Client: What are the target and the starting design?

Consultant: The target is a gamma-glutamylcyclotransferase from Gemmatimonadota: MKSMLEPGLLYFAYGCNMDRELLAGVLDRDPGPGQAARLDDWRLAFNKGGEGGAGWRIVANLMEAQGCVVYGVVYRLPADRLKRLDEFEGVPHHYRRTTVWVEPLRRRAAQAALAYLAQSGHLVTEGEPHPEYLGHLLRGGAAHGCPAAYLDWLRDLARGDARECFRPID

The starting minibinder is: EEEEEEWTEEERQLAIQLLEDLIQELEESKDPSITFEELEKLLEERGLAKKFNLSDEFAEALNFDRIALRGLIKRYRAN

All structures and effects of changes here are inferred by computation, not measured. The binder's third and fourth helices and their connecting loop lie against target L9, W42 and the strand from R96 to W101. Binder D65, R70 and K74 form salt bridges with target R96, E64 and D41, respectively.

Client: The first design has L54F and K74G. L54 has no steady contact, while K74 pairs with target D41. Is it a stronger or weaker candidate?

Consultant: Weaker, by prediction, with no reliable placement on the target. Glycine cannot form the salt bridge and may loosen the helix, but either change could be responsible.

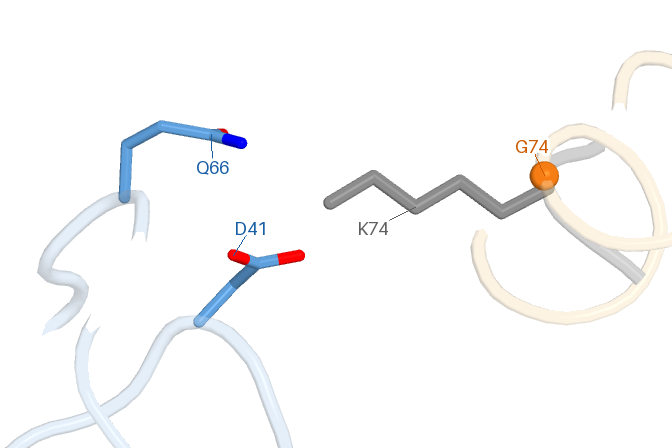
K74G overlaid on the earlier pose near target D41 and Q66, with the old side chain gray, the new orange and target residues blue. The close-ups each come from a single predicted structure, whose polar contacts are dashed; the text counts only contacts that most of the models share.

Client: F58 rests on target G8 and L9, and R75 on target W101. With F58A and R75K, would binding stay the same?

Consultant: No, predicted binding increases, and this becomes the template, the design that later changes build on. A58 still touches L9, while K75 keeps W101 and adds target A110. The aromatic ring seems dispensable, though neither change can be credited alone.

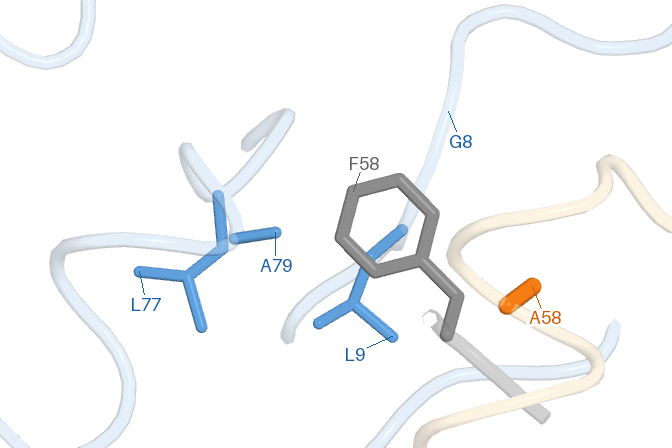
F58A beside target G8, L9, L77 and A79.

Client: L62 nestles against target L9, T99 and L114; D65 pairs with target R96 and hydrogen-bonds to T98. Do L62Q and D65Q sacrifice strength?

Consultant: Yes, predicted strength falls sharply, and no convincing pose emerges. Glutamine probably suits neither the greasy patch nor the charged partner.

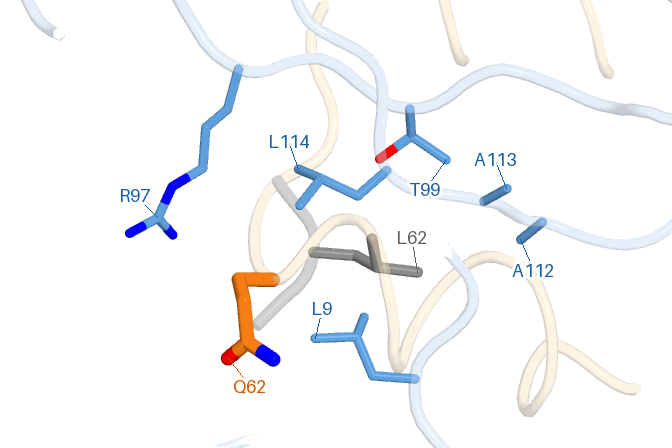
L62Q overlaid on the earlier pose near target L9, T99 and L114.

Client: N63 hydrogen-bonds to target T99 through backbone, and K74 now rests against target D41. Is N63P with K74R stronger or weaker?

Consultant: Much stronger in the prediction, so both enter the template. P63 keeps the bond and lies against target R97 and T98. R74 keeps D41 and pairs with target E64, while binder L62 and I67 reach target A112 and L117, respectively. Proline may stiffen the loop, and arginine offers longer reach.

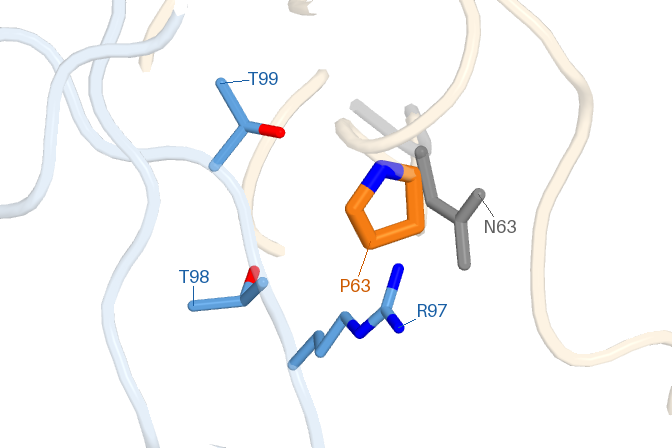
N63P against target R97, T98 and T99.

Client: L72 leans on target W101. If L72F were the only difference, would binding hold?

Consultant: No, it is expected to drop steeply. F72 still meets W101, and binder K75 touches target A110, so the contacts don't explain it. The rigid ring may fit less well than leucine.

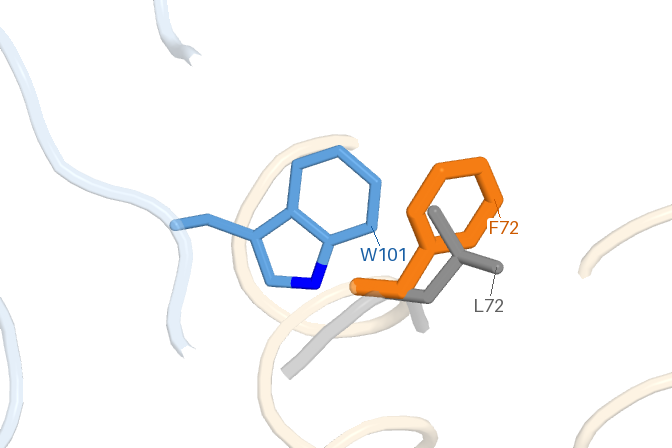
L72F beside target W101.

Client: L54 grazes target A112, and L72 sits on W101. Does combining L54V with L72F cost strength?

Consultant: Yes, a great deal, as modelled. V54 brushes target E6, P7 and A112, and F72 stays on W101. The phenylalanine could account for the loss, leaving valine's effect unclear.

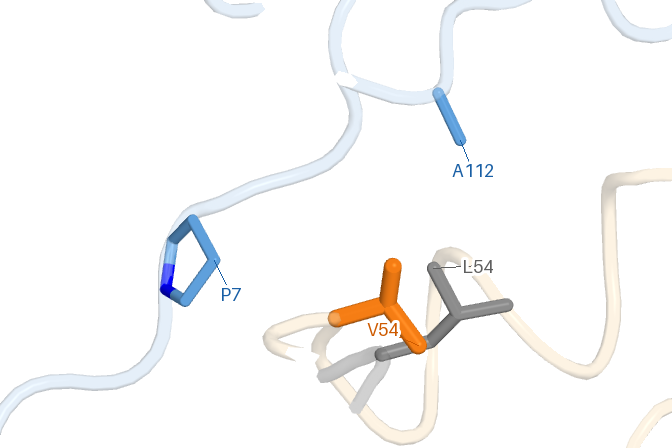
L54V near target P7 and A112.

Client: F52 lies on target W101, and I67 on target W42, E64 and L117. Do F52L and I67A make a stronger or weaker candidate?

Consultant: Stronger, the prediction suggests, and the template takes both. L52 has no steady contact, and A67 keeps only W42. Smaller side chains may let the surfaces settle together, though the contacts alone show no reason for a gain.

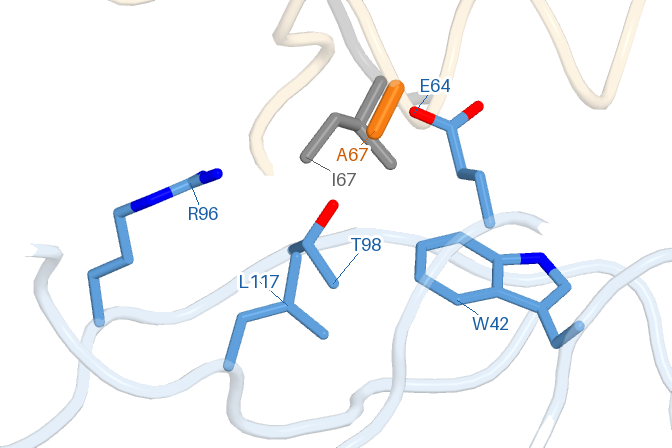
I67A among target W42, E64, R96, T98 and L117.

Client: A68 touches target T99. Would A68S leave binding unchanged?

Consultant: No, computed binding rises, and S68 joins the template. It still touches T99 and hydrogen-bonds to target T98 and the T99 backbone, with a backbone bond to W101 too. Binder L52 reaches W101 and A67 reaches target E64, although L62 loses A112 and R74 its E64 bridge. A small hydroxyl likely satisfies the strand's polar groups without crowding them.

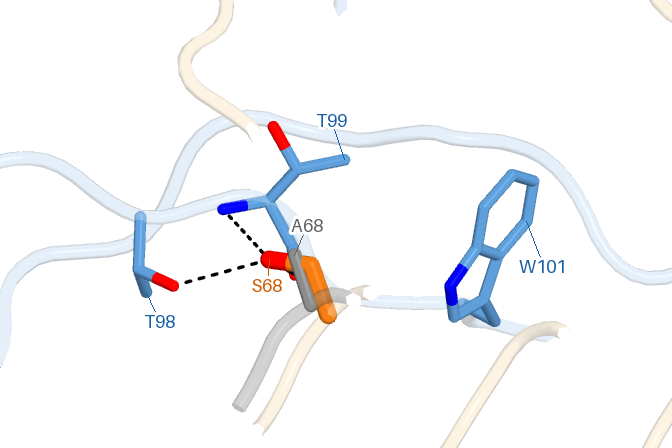
A68S beside target T98, T99 and W101.

Client: A61 touches target L9 and has a backbone bond to R97; L72 rests on W101. Do A61H and L72F give up strength?

Consultant: Yes, the predicted loss is large. H61 trades both contacts for target L82, while F72 stays on W101. Binder L52 loses W101, and S55 loses target G8. Histidine may be too bulky, but L72F clouds the comparison.

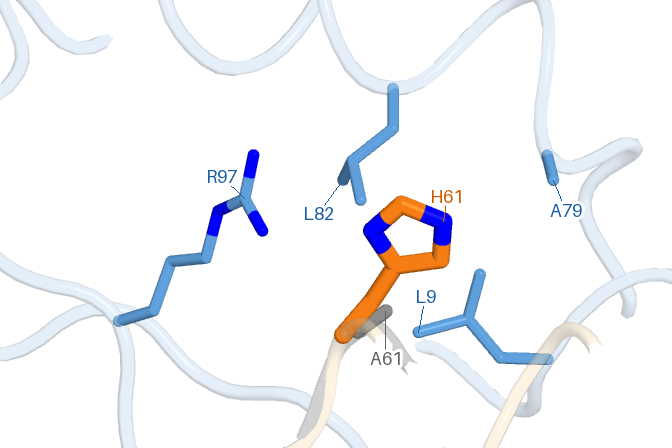
A61H near target L9, A79, L82 and R97.

Client: N53 has no steady contact, and L54 skims target A112. Is N53G with L54V stronger or weaker?

Consultant: Far weaker, by prediction. G53 stays clear, and V54 skims W101 and A112. Binder R74 regains its E64 bridge, but L52, S55 and E57 lose target W101, G8 and A79, respectively. The loop may have shifted.

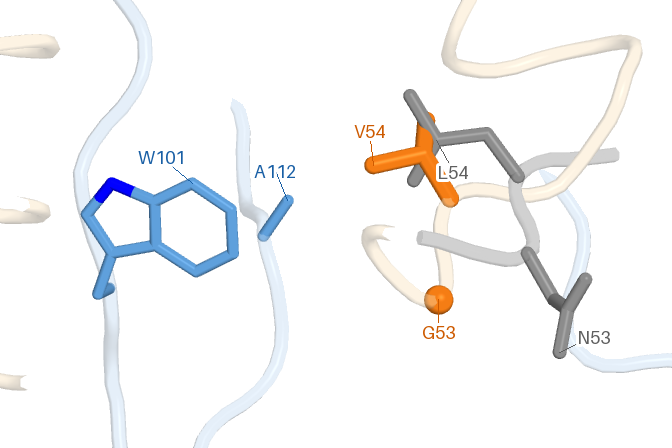
L54V and N53G near target W101 and A112.

Client: With only L54V, at that light contact with target A112, would binding be the same?

Consultant: No, modelled binding decreases greatly. V54 still brushes A112, but binder L52 leaves W101. Valine branches close to the backbone and may reshape the loop, so even a marginal contact position can matter.

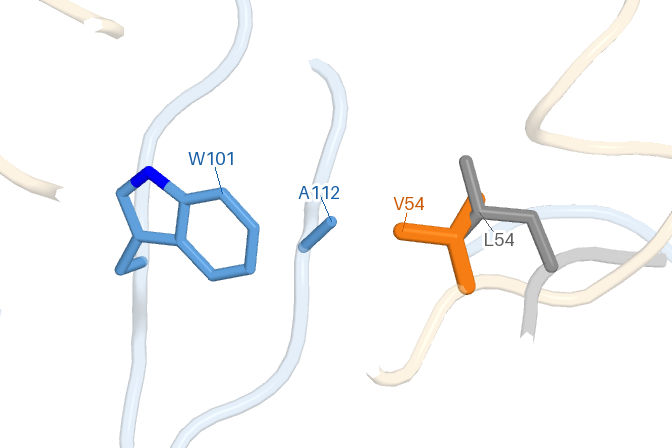
L54V near target W101 and A112.

Client: Do N53G, at a position without steady contact, and L72F, on target W101, sacrifice strength?

Consultant: Yes, heavily in the prediction, and the binder's placement becomes uncertain. L72F is unfavorable alone, so this says little about glycine.

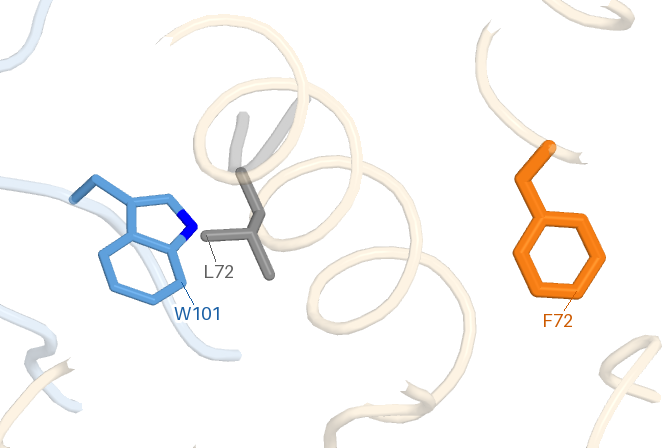
L72F overlaid on the earlier pose beside target W101.

Client: Binder E40 and N79 make no lasting contact. Are E40K and N79Q together stronger or weaker?

Consultant: Weaker, as computed. Neither new residue engages the target, so contacts offer no explanation. The charge reversal might affect the binder's own fold.

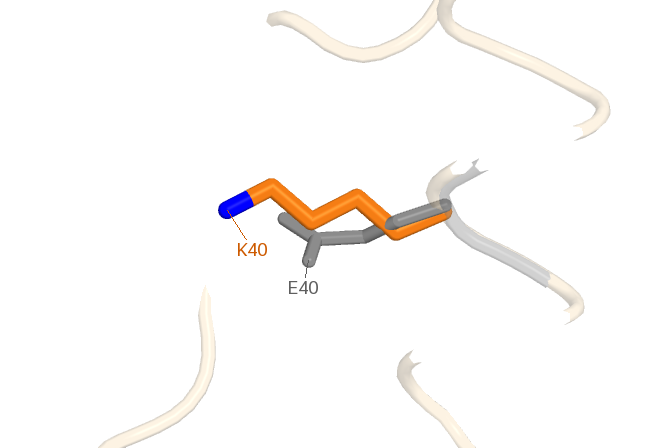
E40K, with no target residue near enough to draw.

Client: L62 sits against target L9, T99 and L114. P63 lies on target R97 and T98, with backbone bonds to T99. Would L62M and P63Q preserve binding?

Consultant: No, a steep decline is predicted. M62 moves to target A112 and A113, while Q63 keeps the backbone bonds but loses the packing. Leucine's shape and proline's rigidity may both matter.

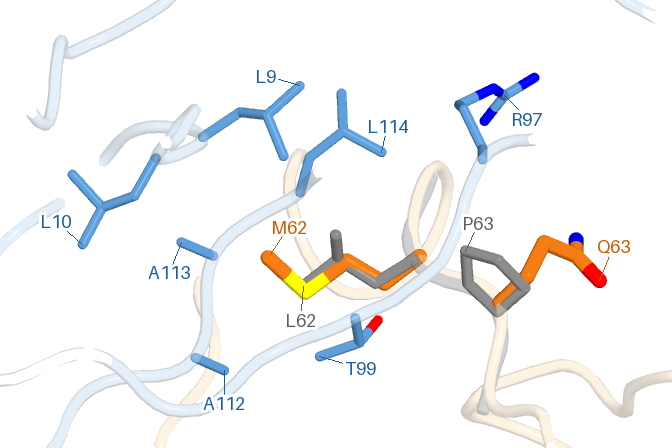
L62M and P63Q near target L9, R97, T99, A112, A113 and L114.

Client: E1 has no steady contact; A61 touches target L9 and bonds to R97. Do E1H and A61S cost strength?

Consultant: Yes, expected strength is much lower. Neither new residue holds a contact, and binder L52 loses W101. Serine may be too polar beside L9, though its effect isn't isolated.

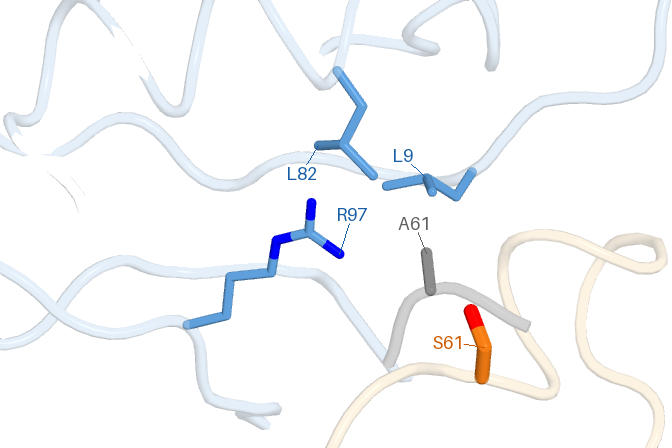
A61S near target L9, L82 and R97.

Client: L52 rests on target W101, and D65 engages target R96 and T98. Is L52K with D65N stronger or weaker?

Consultant: Much weaker by prediction, without a dependable pose. Asparagine, like glutamine earlier, lacks the charge to pair with R96, and lysine may disturb the hydrophobic contact.

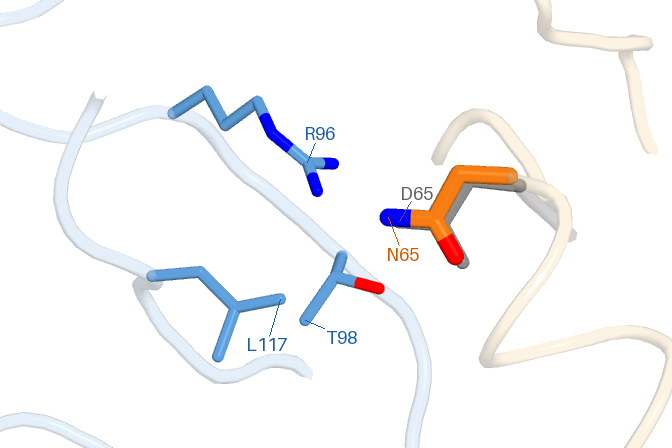
D65N overlaid on the earlier pose near target R96, T98 and L117.

Client: If A61H alone replaced the alanine touching target L9 and R97, would binding hold?

Consultant: No, it falls markedly in the prediction. H61 keeps the R97 bond but swaps L9 for target L82. Binder S55 loses target G8, while E57 bonds to G8's backbone. This spot seems to need something small and nonpolar.

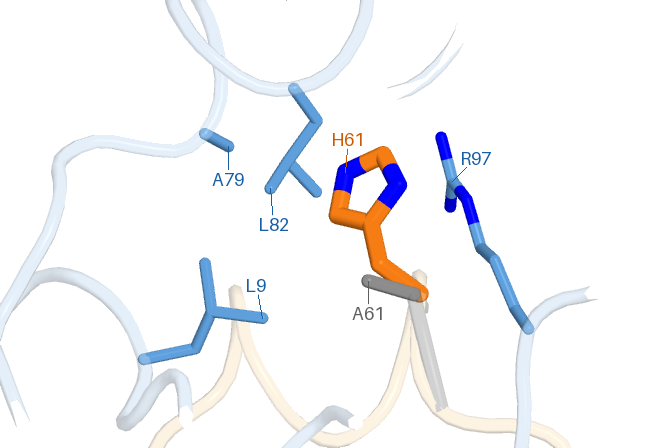
A61H near target L9, A79, L82 and R97.

Client: L62 contacts target L9, T99 and L114, and S68 bonds to target T98, T99 and W101. Do L62D and S68N sacrifice strength?

Consultant: Yes, the predicted loss is severe, with no trustworthy pose. A charge in the hydrophobic patch is probably costly, and asparagine may crowd the strand.

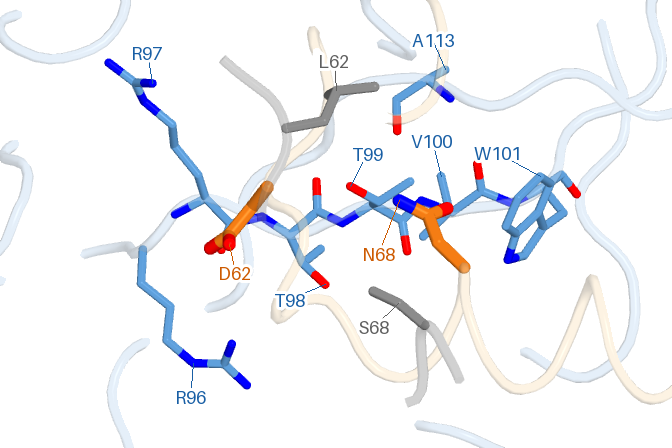
L62D and S68N overlaid on the earlier pose near target R96 through W101 and A113.

Client: Which design is best overall?

Consultant: The template with F52L, F58A, N63P, I67A, A68S, K74R and R75K, predicted to bind far better than the start and with a confident interface: EEEEEEWTEEERQLAIQLLEDLIQELEESKDPSITFEELEKLLEERGLAKKLNLSDEAAEALPFDRASLRGLIRKYRAN

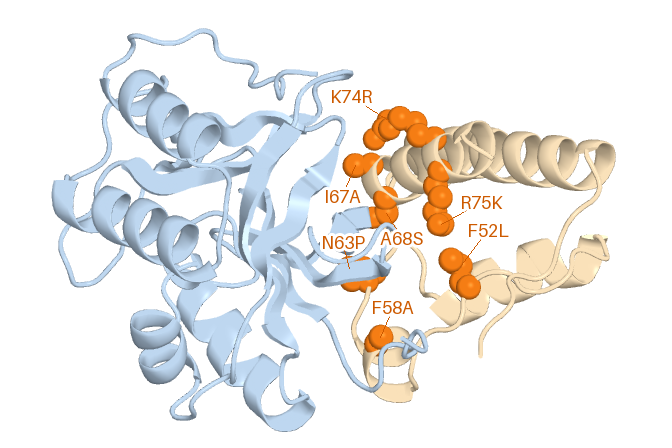
The final complex, target pale blue and binder pale orange, with changed side chains as orange spheres.

Client: What does this target want from a binder?

Consultant: The predictions favor a close fit along target R96 to W101: binder D65 to pair with R96, proline at 63, and a small hydroxyl at 68 for hydrogen bonds. Around target L9, they favor alanine at binder 58 and 61 and leucine at 62. Binder L52, F64, L72 and K75 cover target W101, A67 meets W42, and positive residues at 70 and 74 face target E64 and D41.

The clearest changes to avoid are L54V, A61H and L72F, each unfavorable alone. Polar residues at binder 61 or 62, methionine at 62, and loss of charge at 65 or 74 also look unfavorable, though that evidence comes from paired changes.